The nanobody covers a surface of TonB, a bacterial energy transducer, formed by a helical stretch, its flanking loops and a segment near the C-terminus. The complexes are models, and every binding outcome is predicted from them rather than measured.

Target sequence: MSQKPQRKKQFVRTPAYPGGSKALRDFIQRNVRYPTEALVKRIEGDVHVAFEVDEEGYVHRPRVLRGIGYGCDEEAVRVVSLLRYRPVRNRGVKVTAHMDLVIHFRLPSAQPLEIVYHYRPASDS

Starting nanobody, numbered sequentially along the chain rather than by an antibody scheme: QVQLQESGGGLVQAGGSLRLSCAASGSIFGIQIMGWYRQAPGKQRELLASITDDGKTAYADSVKDRFTISRDNAKNTVYLQINSLKPEDTAVYYCNSLLVRGYRVFDQYWGQGTQVTVSS

A model of the two together, with the target as the first chain:
Amino acid sequence: MSQKPQRKKQFVRTPAYPGGSKALRDFIQRNVRYPTEALVKRIEGDVHVAFEVDEEGYVHRPRVLRGIGYGCDEEAVRVVSLLRYRPVRNRGVKVTAHMDLVIHFRLPSAQPLEIVYHYRPASDS
Amino acid sequence: QVQLQESGGGLVQAGGSLRLSCAASGSIFGIQIMGWYRQAPGKQRELLASITDDGKTAYADSVKDRFTISRDNAKNTVYLQINSLKPEDTAVYYCNSLLVRGYRVFDQYWGQGTQVTVSS
Repeated sequence: MSQKPQRKKQFVRTPAYPGGSKALRDFIQRNVRYPTEALVKRIEGDVHVAFEVDEEGYVHRPRVLRGIGYGCDEEAVRVVSLLRYRPVRNRGVKVTAHMDLVIHFRLPSAQPLEIVYHYRPASDS
Repeated sequence: QVQLQESGGGLVQAGGSLRLSCAASGSIFGIQIMGWYRQAPGKQRELLASITDDGKTAYADSVKDRFTISRDNAKNTVYLQINSLKPEDTAVYYCNSLLVRGYRVFDQYWGQGTQVTVSS
């Protein structure tokens, strides 16, 4: 026997979102609602959501790792629960991928813009 | 495009009261929330009170027992009643509106500001 065949490596792929990261961001953009309690108090922040994706692409056990309250945590979990990833075609391996996302709650700045033309009279002074 | 017009500022003695008004005009459909801010010289603009289109309110802790926000939807006007005024309430008071168009998509508008000066 001159050479032993190289063993085919079996690996687990990270779940892919259909249409990639742009499609994922677009889905979040369309589906996240700013909670009224957060909006009226002008609360901003990041909600960190951990979840699992099975081999069929379904999301399980979405949970907040770090939240901001005011309904934002619940809203972030709700939207993550709506995600559907592409199924994994590795049929010999049960796949449960651990994932996380950050859902950003941001409002326009309340501070005046400091980009004010500091006009200097008299040309070329 | 939304225009906000503030009125009701002025000079008042400590312990006095003023009623600030903010009339909204223009393309006002979809304003979700209006609010009042103030800015004293050298300080950041701070939120005082907010009101939603369905009447839910919020107040900064520093003013919640002295200030009251209200709205008249028929006039597209928001009011801030400011009572028991102190010299530290001296600032320019600004009206603010947000049109919420989606996740992280807002149109924000400001009035020109109205000066409140509280003398001791």

Initially, CDR1, CDR2 and nearby framework residues cover target L39 through R42, while CDR3 reaches target I28 through Y34 and H104 through S109. Each mutant is compared with the parent, the best design so far. Replacements are always in the nanobody.

## Mutant 1: G35E, L98R, F106L

G35 grazes target R42, L98 packs against target R42 and P108, and F106 rests on target Y34, L107 and P108. The mutant is predicted to bind much worse and has no reliable pose. Placing an arginine beside target R42 may cause repulsion, although the replacements are not separated.

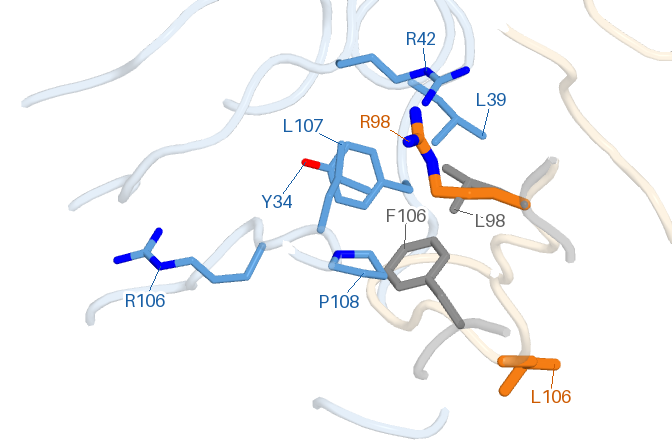
F106L and L98R on the parent's pose near target Y34, R42 and P108, with old side chains gray, new ones orange and target residues blue. The close-ups each come from a single predicted structure, whose polar contacts are dashed; the text counts only contacts that most of the models share.

## Mutant 2: T52R, T57L, Y103L

T52 contacts target V40, which T57 only brushes. Y103 lies against target I28, Q29, V32 and H104, hydrogen bonding to the H104 backbone. The combination is expected to reduce affinity sharply. No dependable complex emerges; a long, charged arginine may suit the nonpolar V40 poorly.

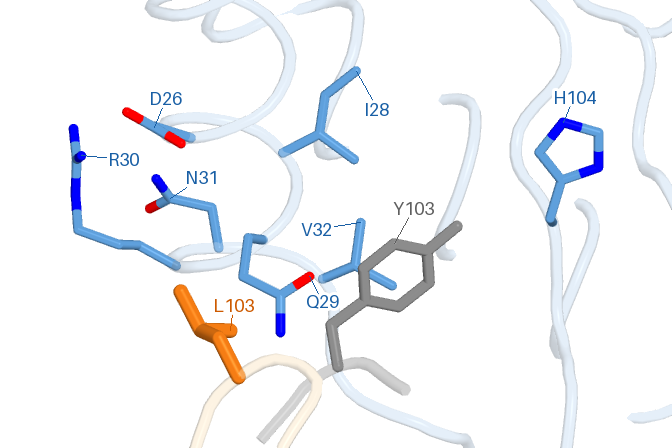
Y103L on the parent's pose, near target I28, Q29, V32 and H104.

## Mutant 3: I33P, Y103R, R104S

I33 packs against target L39, V40 and R42, Y103 has the contacts just described, and R104 skims target H104 and R106. This set is computed to be strongly unfavorable, leaving the pose uncertain. Proline could distort CDR1 where it meets the helix.

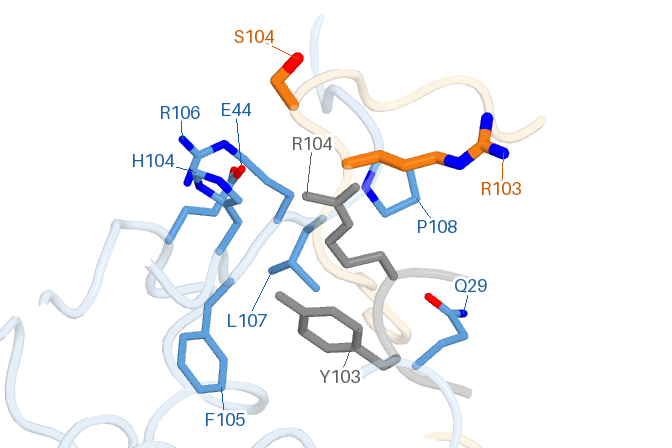
Y103R and R104S on the parent's pose, near target Q29, H104 and R106.

## Mutant 4: I31D, I33V, Q108N

I31 has no stable contact, and I33 sits against target L39, V40 and R42. Q108 touches target P108 and hydrogen bonds to the target S109 backbone. The mutant is predicted to bind better and becomes the parent.

The pose shifts. V33 gains a backbone hydrogen bond to target R42, while N108 bonds to the backbones of target P108 and Q111 and packs against P108 and A110. Y103 now pairs with target Y34, backbone to backbone. D31 makes no lasting contact, and framework Y37 and Q44 lose theirs. The shorter side chains may allow better backbone pairing, but no single replacement can be credited.

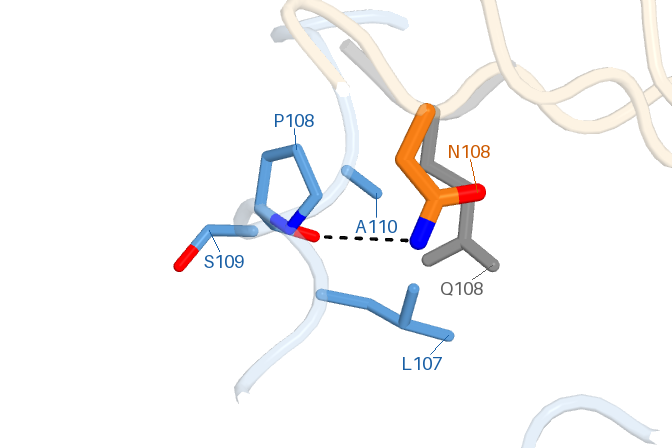
Q108N near target P108, S109 and A110, with the old binder laid onto the new pose.

## Mutant 5: V33D, M34E, D107T

V33 contacts target L39, V40 and R42, M34 grazes target R42, and D107 hydrogen bonds to target Q111. A large reduction in affinity is expected, and the model settles on no clear pose. Burying aspartate against the nonpolar L39 and V40 may be costly.

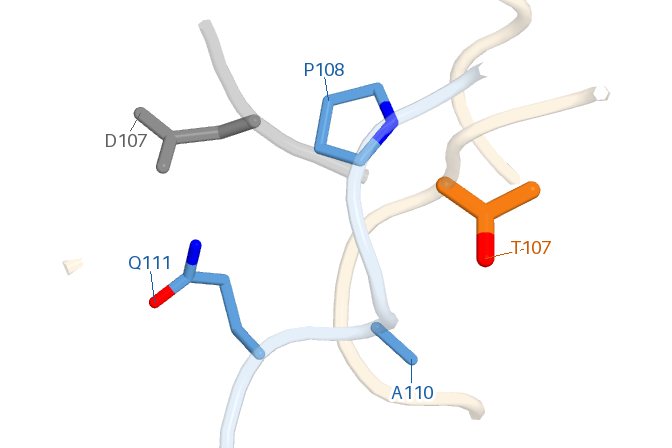
D107T on the parent's pose, near target P108, A110 and Q111.

## Mutant 6: V33Y, S50E, N96E

All of these positions hydrogen bond to target R42, V33 through its backbone. S50 also bonds to the target V40 backbone. The mutant is predicted to bind far worse, with no credible pose. Although glutamate complements arginine in charge, the larger side chains probably crowd this site.

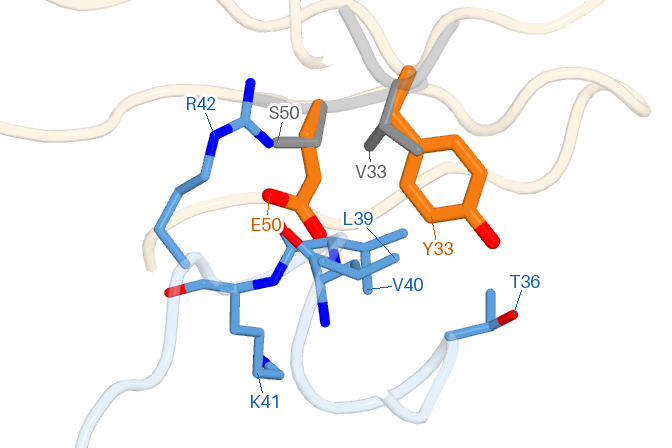
V33Y and S50E on the parent's pose, near target L39, V40 and R42.

## Mutant 7: Y103Q, R104Y, D107Y

Y103 rests on target R33 and pairs with the target Y34 backbone. R104 hydrogen bonds to the target R30 backbone, and D107 to target Q111. These replacements are computed to be highly unfavorable. Q103 touches target N31 and R33, Y104 only packs on target R30, and Y107 has no steady partner. Lost backbone bonds, including that between N108 and target Q111, may be responsible.

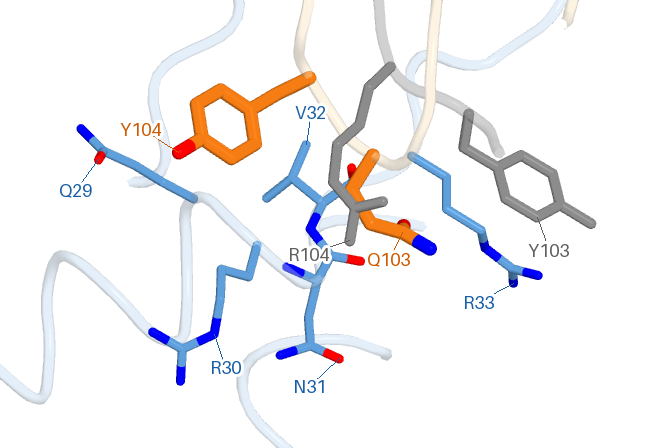
Y103Q and R104Y near target R30, N31 and R33, with the old binder laid onto the new pose.

## Mutant 8: G35P, S50D, Y109P

G35 lies at the edge of target R42, S50 bonds to target V40 and R42, and Y109 leans on target Q111. The mutant is predicted to bind much worse and cannot be placed reliably. The prolines may disrupt the nanobody's strands, and aspartate may not reproduce serine's bonds.

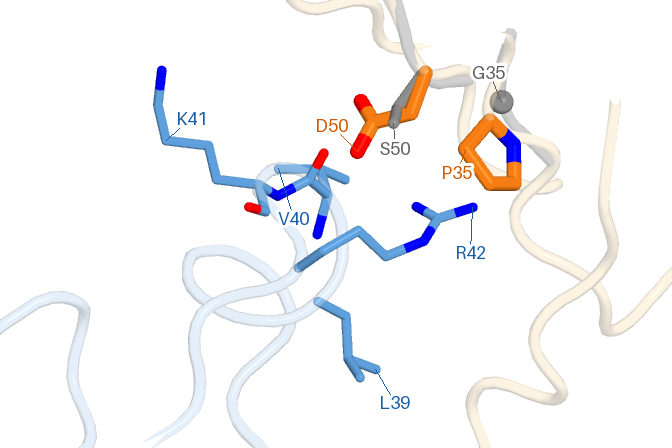
S50D and G35P on the parent's pose, near target V40 and R42.

## Mutant 9: Y103G, D107G, N108Q

Y103 contacts target R33 and Y34, D107 bonds to target Q111, and N108 engages target P108, A110 and Q111. Predicted affinity is essentially unchanged, and the parent is retained. G103 keeps the backbone bond to target Y34, suggesting that the ring is dispensable in this pose. G107 loses contact, and Q108 again bonds to the target S109 backbone.

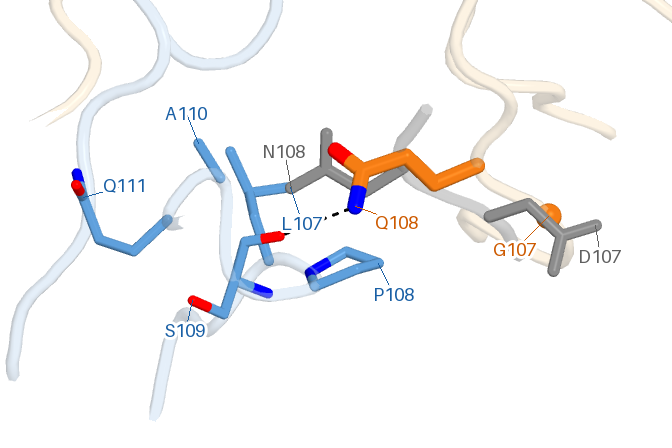
N108Q and D107G near target P108, S109 and Q111.

## Mutant 10: N96D, R104G

N96 hydrogen bonds to target R42, and R104 to the target R30 backbone. The pair is expected to reduce affinity greatly. D96 forms a salt bridge with target R42 and G104 pairs with the target V32 backbone, but the pose shifts. V33 and Y103 lose their backbone bonds and L98 leaves target R42, losses that may outweigh the salt bridge.

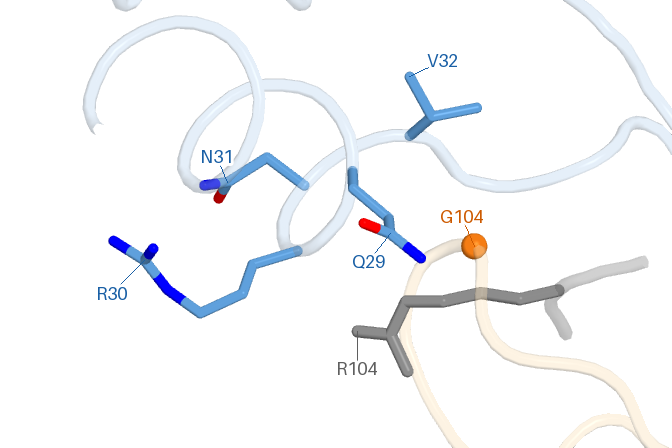
R104G near target R30 and V32.

## Mutant 11: S50Y, L98F

S50 bonds to target V40 and R42, and L98 packs against target R42 and L107. The mutant is computed to be very unfavorable, with no trustworthy pose. Aromatic rings probably overfill the space around R42.

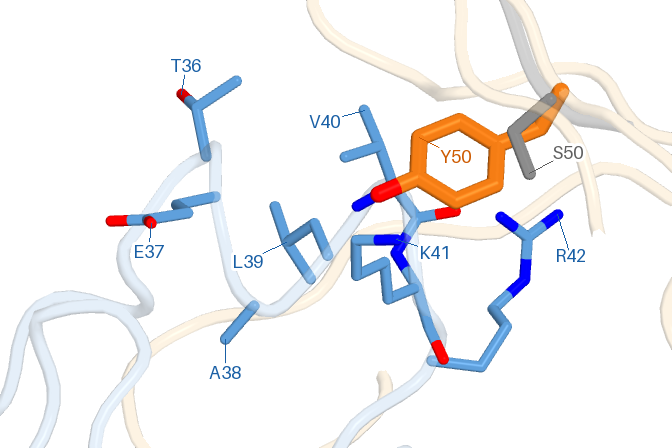
S50Y on the parent's pose, near target V40, K41 and R42.

## Mutant 12: G102D, Y103G

G102 has no persistent contact, while Y103 packs against target R33 and pairs with the target Y34 backbone. These replacements are expected to enhance affinity, and both are carried forward. G103 preserves the backbone bond, and D102 lightly touches target R33. Charge attraction or a more accommodating turn could help, but the contacts do not establish why.

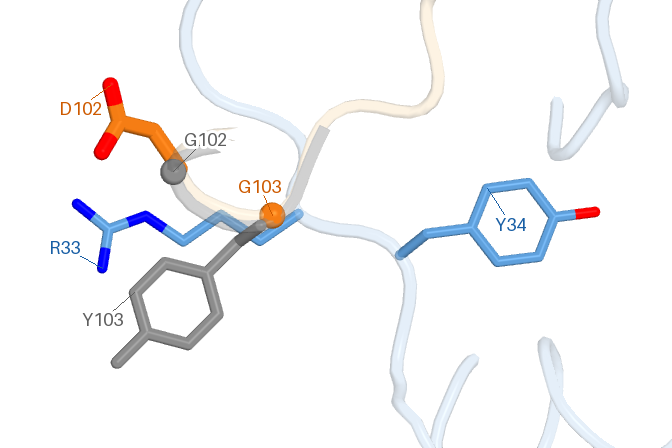
Y103G and G102D beside target R33 and Y34.

## Mutant 13: S50Y, D102S, R104K

S50 bonds to target V40 and R42, D102 grazes target R33, and R104 brushes target Q29, R30 and V32. The mutant is predicted to bind far worse, and its pose is unresolved. S50Y, shared with mutant 11, is the likeliest cause.

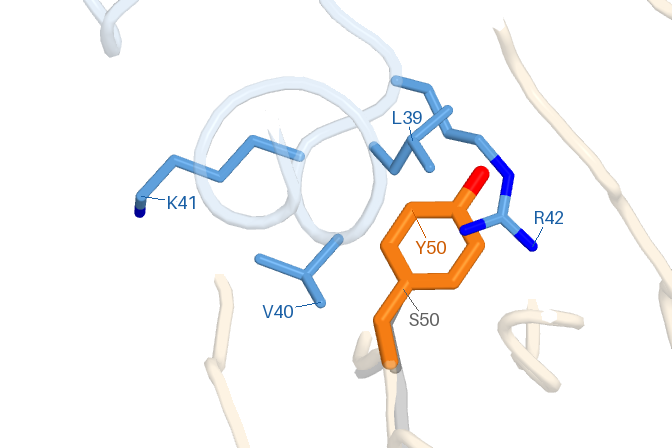
S50Y on the parent's pose, beside target L39 through R42.

## Mutant 14: V33S, A58V, Y109F

V33 contacts target L39, V40 and R42, A58 touches target V40, and Y109 touches target Q111. A steep reduction in affinity is expected. In a shifted pose, S33 bonds to target R42 but leaves V40, V58 reaches target K41, and F109 loses contact. S50 no longer bonds to target R42, and R104 approaches the like-charged target R33; either could contribute.

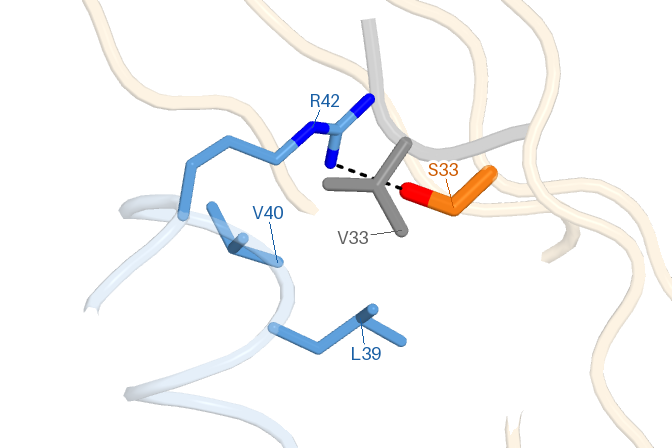
V33S near target L39, V40 and R42.

## Mutant 15: Q32L, F106L, D107G

Q32 has no stable contact, F106 now only grazes target P108, and D107 hydrogen bonds to target Q111. The combination is computed to be favorable and becomes the parent.

L32 has no steady partner, and L106 and G107 just brush target P108. Elsewhere, T52 meets target V40, A58 meets target K41 and R104 bonds to the target R30 backbone, while V33 loses its packing on target L39 and V40. The benefit may be indirect, through resettling of the loops. F106L also appears in mutant 1, so its companions or the earlier pose probably explain that result.

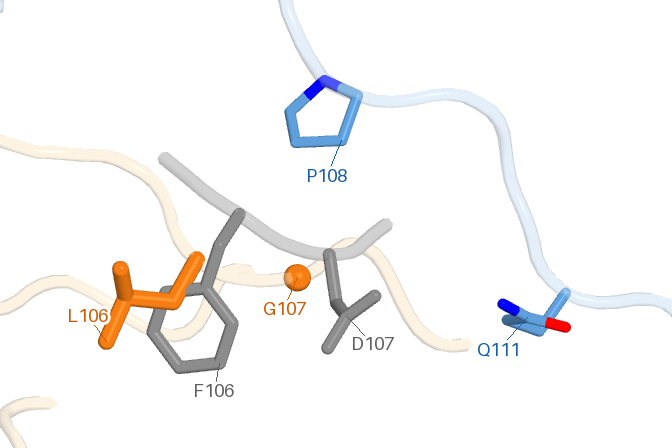
D107G and F106L near target P108 and Q111.

## Mutant 16: S50H, A58L, L98F

S50 bonds to target V40 and R42, A58 touches target V40 and K41, and L98 lies against target R42 and L107. The mutant is predicted to bind much worse. H50 and L58 pack only on target V40, while F98 adds target L39. The hydrogen bonds at position 50 disappear, as does V33's bond to target R42, consistent with crowding.

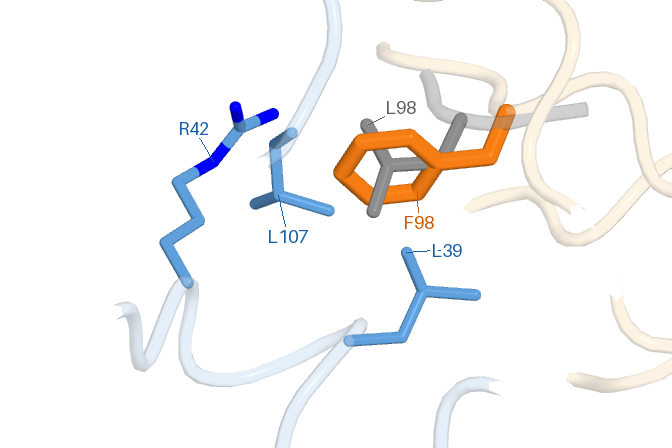
L98F near target L39, R42 and L107.

## Mutant 17: T52I, L98V, G107S

T52 rests on target V40, L98 spans target R42 and L107, and G107 skims target P108. This set is computed to be unfavorable. I52 adds target T36 and S107 still skims P108, but V98 no longer reaches target L107 and N108 leaves target A110. Valine may be too short to bridge the two target segments.

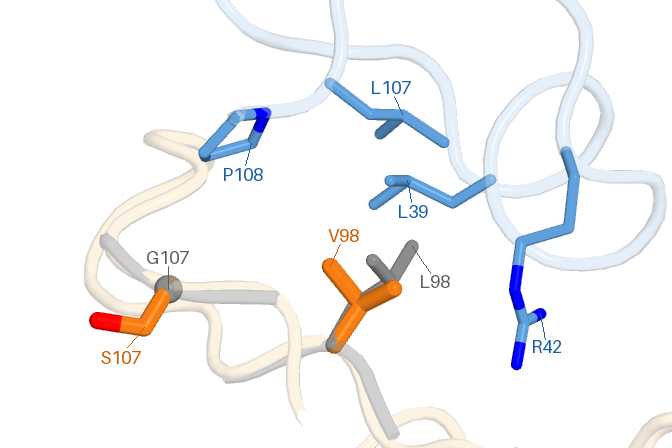
L98V and G107S near target R42, L107 and P108.

## Mutant 18: T52L, S97R, L98V

T52 contacts target V40, S97 grazes target R42, and L98 packs against target R42 and L107. The replacements are expected to reduce affinity severely. L52 adds target T36 and K56 gains a salt bridge with target E37. However, V98 again misses target L107, and R104 loses its bond to target R30. R97 has no steady contact and may disturb the base of CDR3.

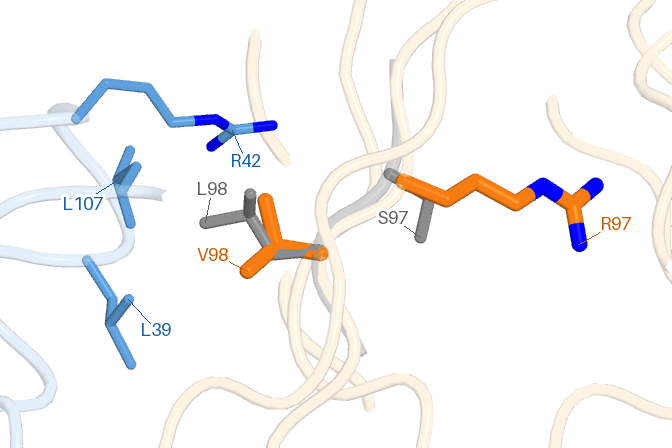
L98V and S97R near target L39, R42 and L107.

## The best design and what the target favors

Mutant 15 is the best design overall, carrying I31D, Q32L, I33V, G102D, Y103G, F106L, D107G and Q108N. Its interface is confidently modeled, and it is predicted to bind far better than the starting nanobody.

Final sequence: QVQLQESGGGLVQAGGSLRLSCAASGSIFGDLVMGWYRQAPGKQRELLASITDDGKTAYADSVKDRFTISRDNAKNTVYLQINSLKPEDTAVYYCNSLLVRDGRVLGNYWGQGTQVTVSS

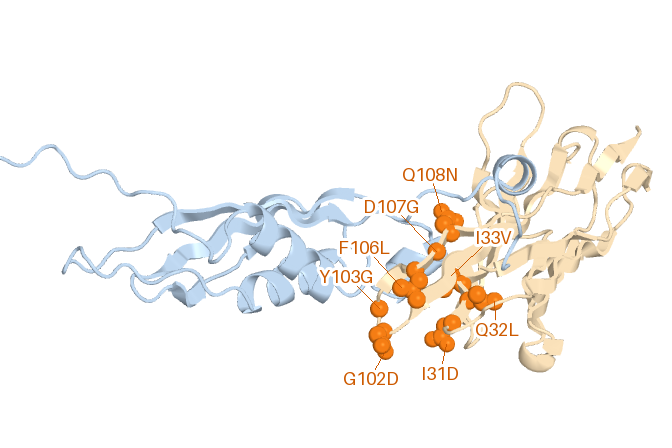
The final complex, with the target pale blue, the binder pale orange and side chains that differ from the start as orange spheres.

The predictions favor a close fit around target V40 and R42. Small, neutral polar side chains at binder positions 50 and 96 supply hydrogen bonds, assisted by the backbone of V33, while L47, T52 and A58 provide packing. Leucine at binder position 98 appears the right size to span target R42 and L107.

Further along CDR3, backbone bonding and compact packing are favored. G103 pairs with target Y34, R104 bonds to the backbones of target Q29 and R30, and N108 to those of target P108 and Q111. Nonpolar V100 covers target L39, V105 covers target Y34, L107 and P108, and framework W110 covers target A110. Binder positions 103 and 107 need no side chain.

Because replacements come in groups, the cautions are inferences. The predictions disfavor bulk or added charge around target R42, even acids that could pair with it, as well as prolines at the tested binder positions and new contacts gained at the expense of backbone hydrogen bonds.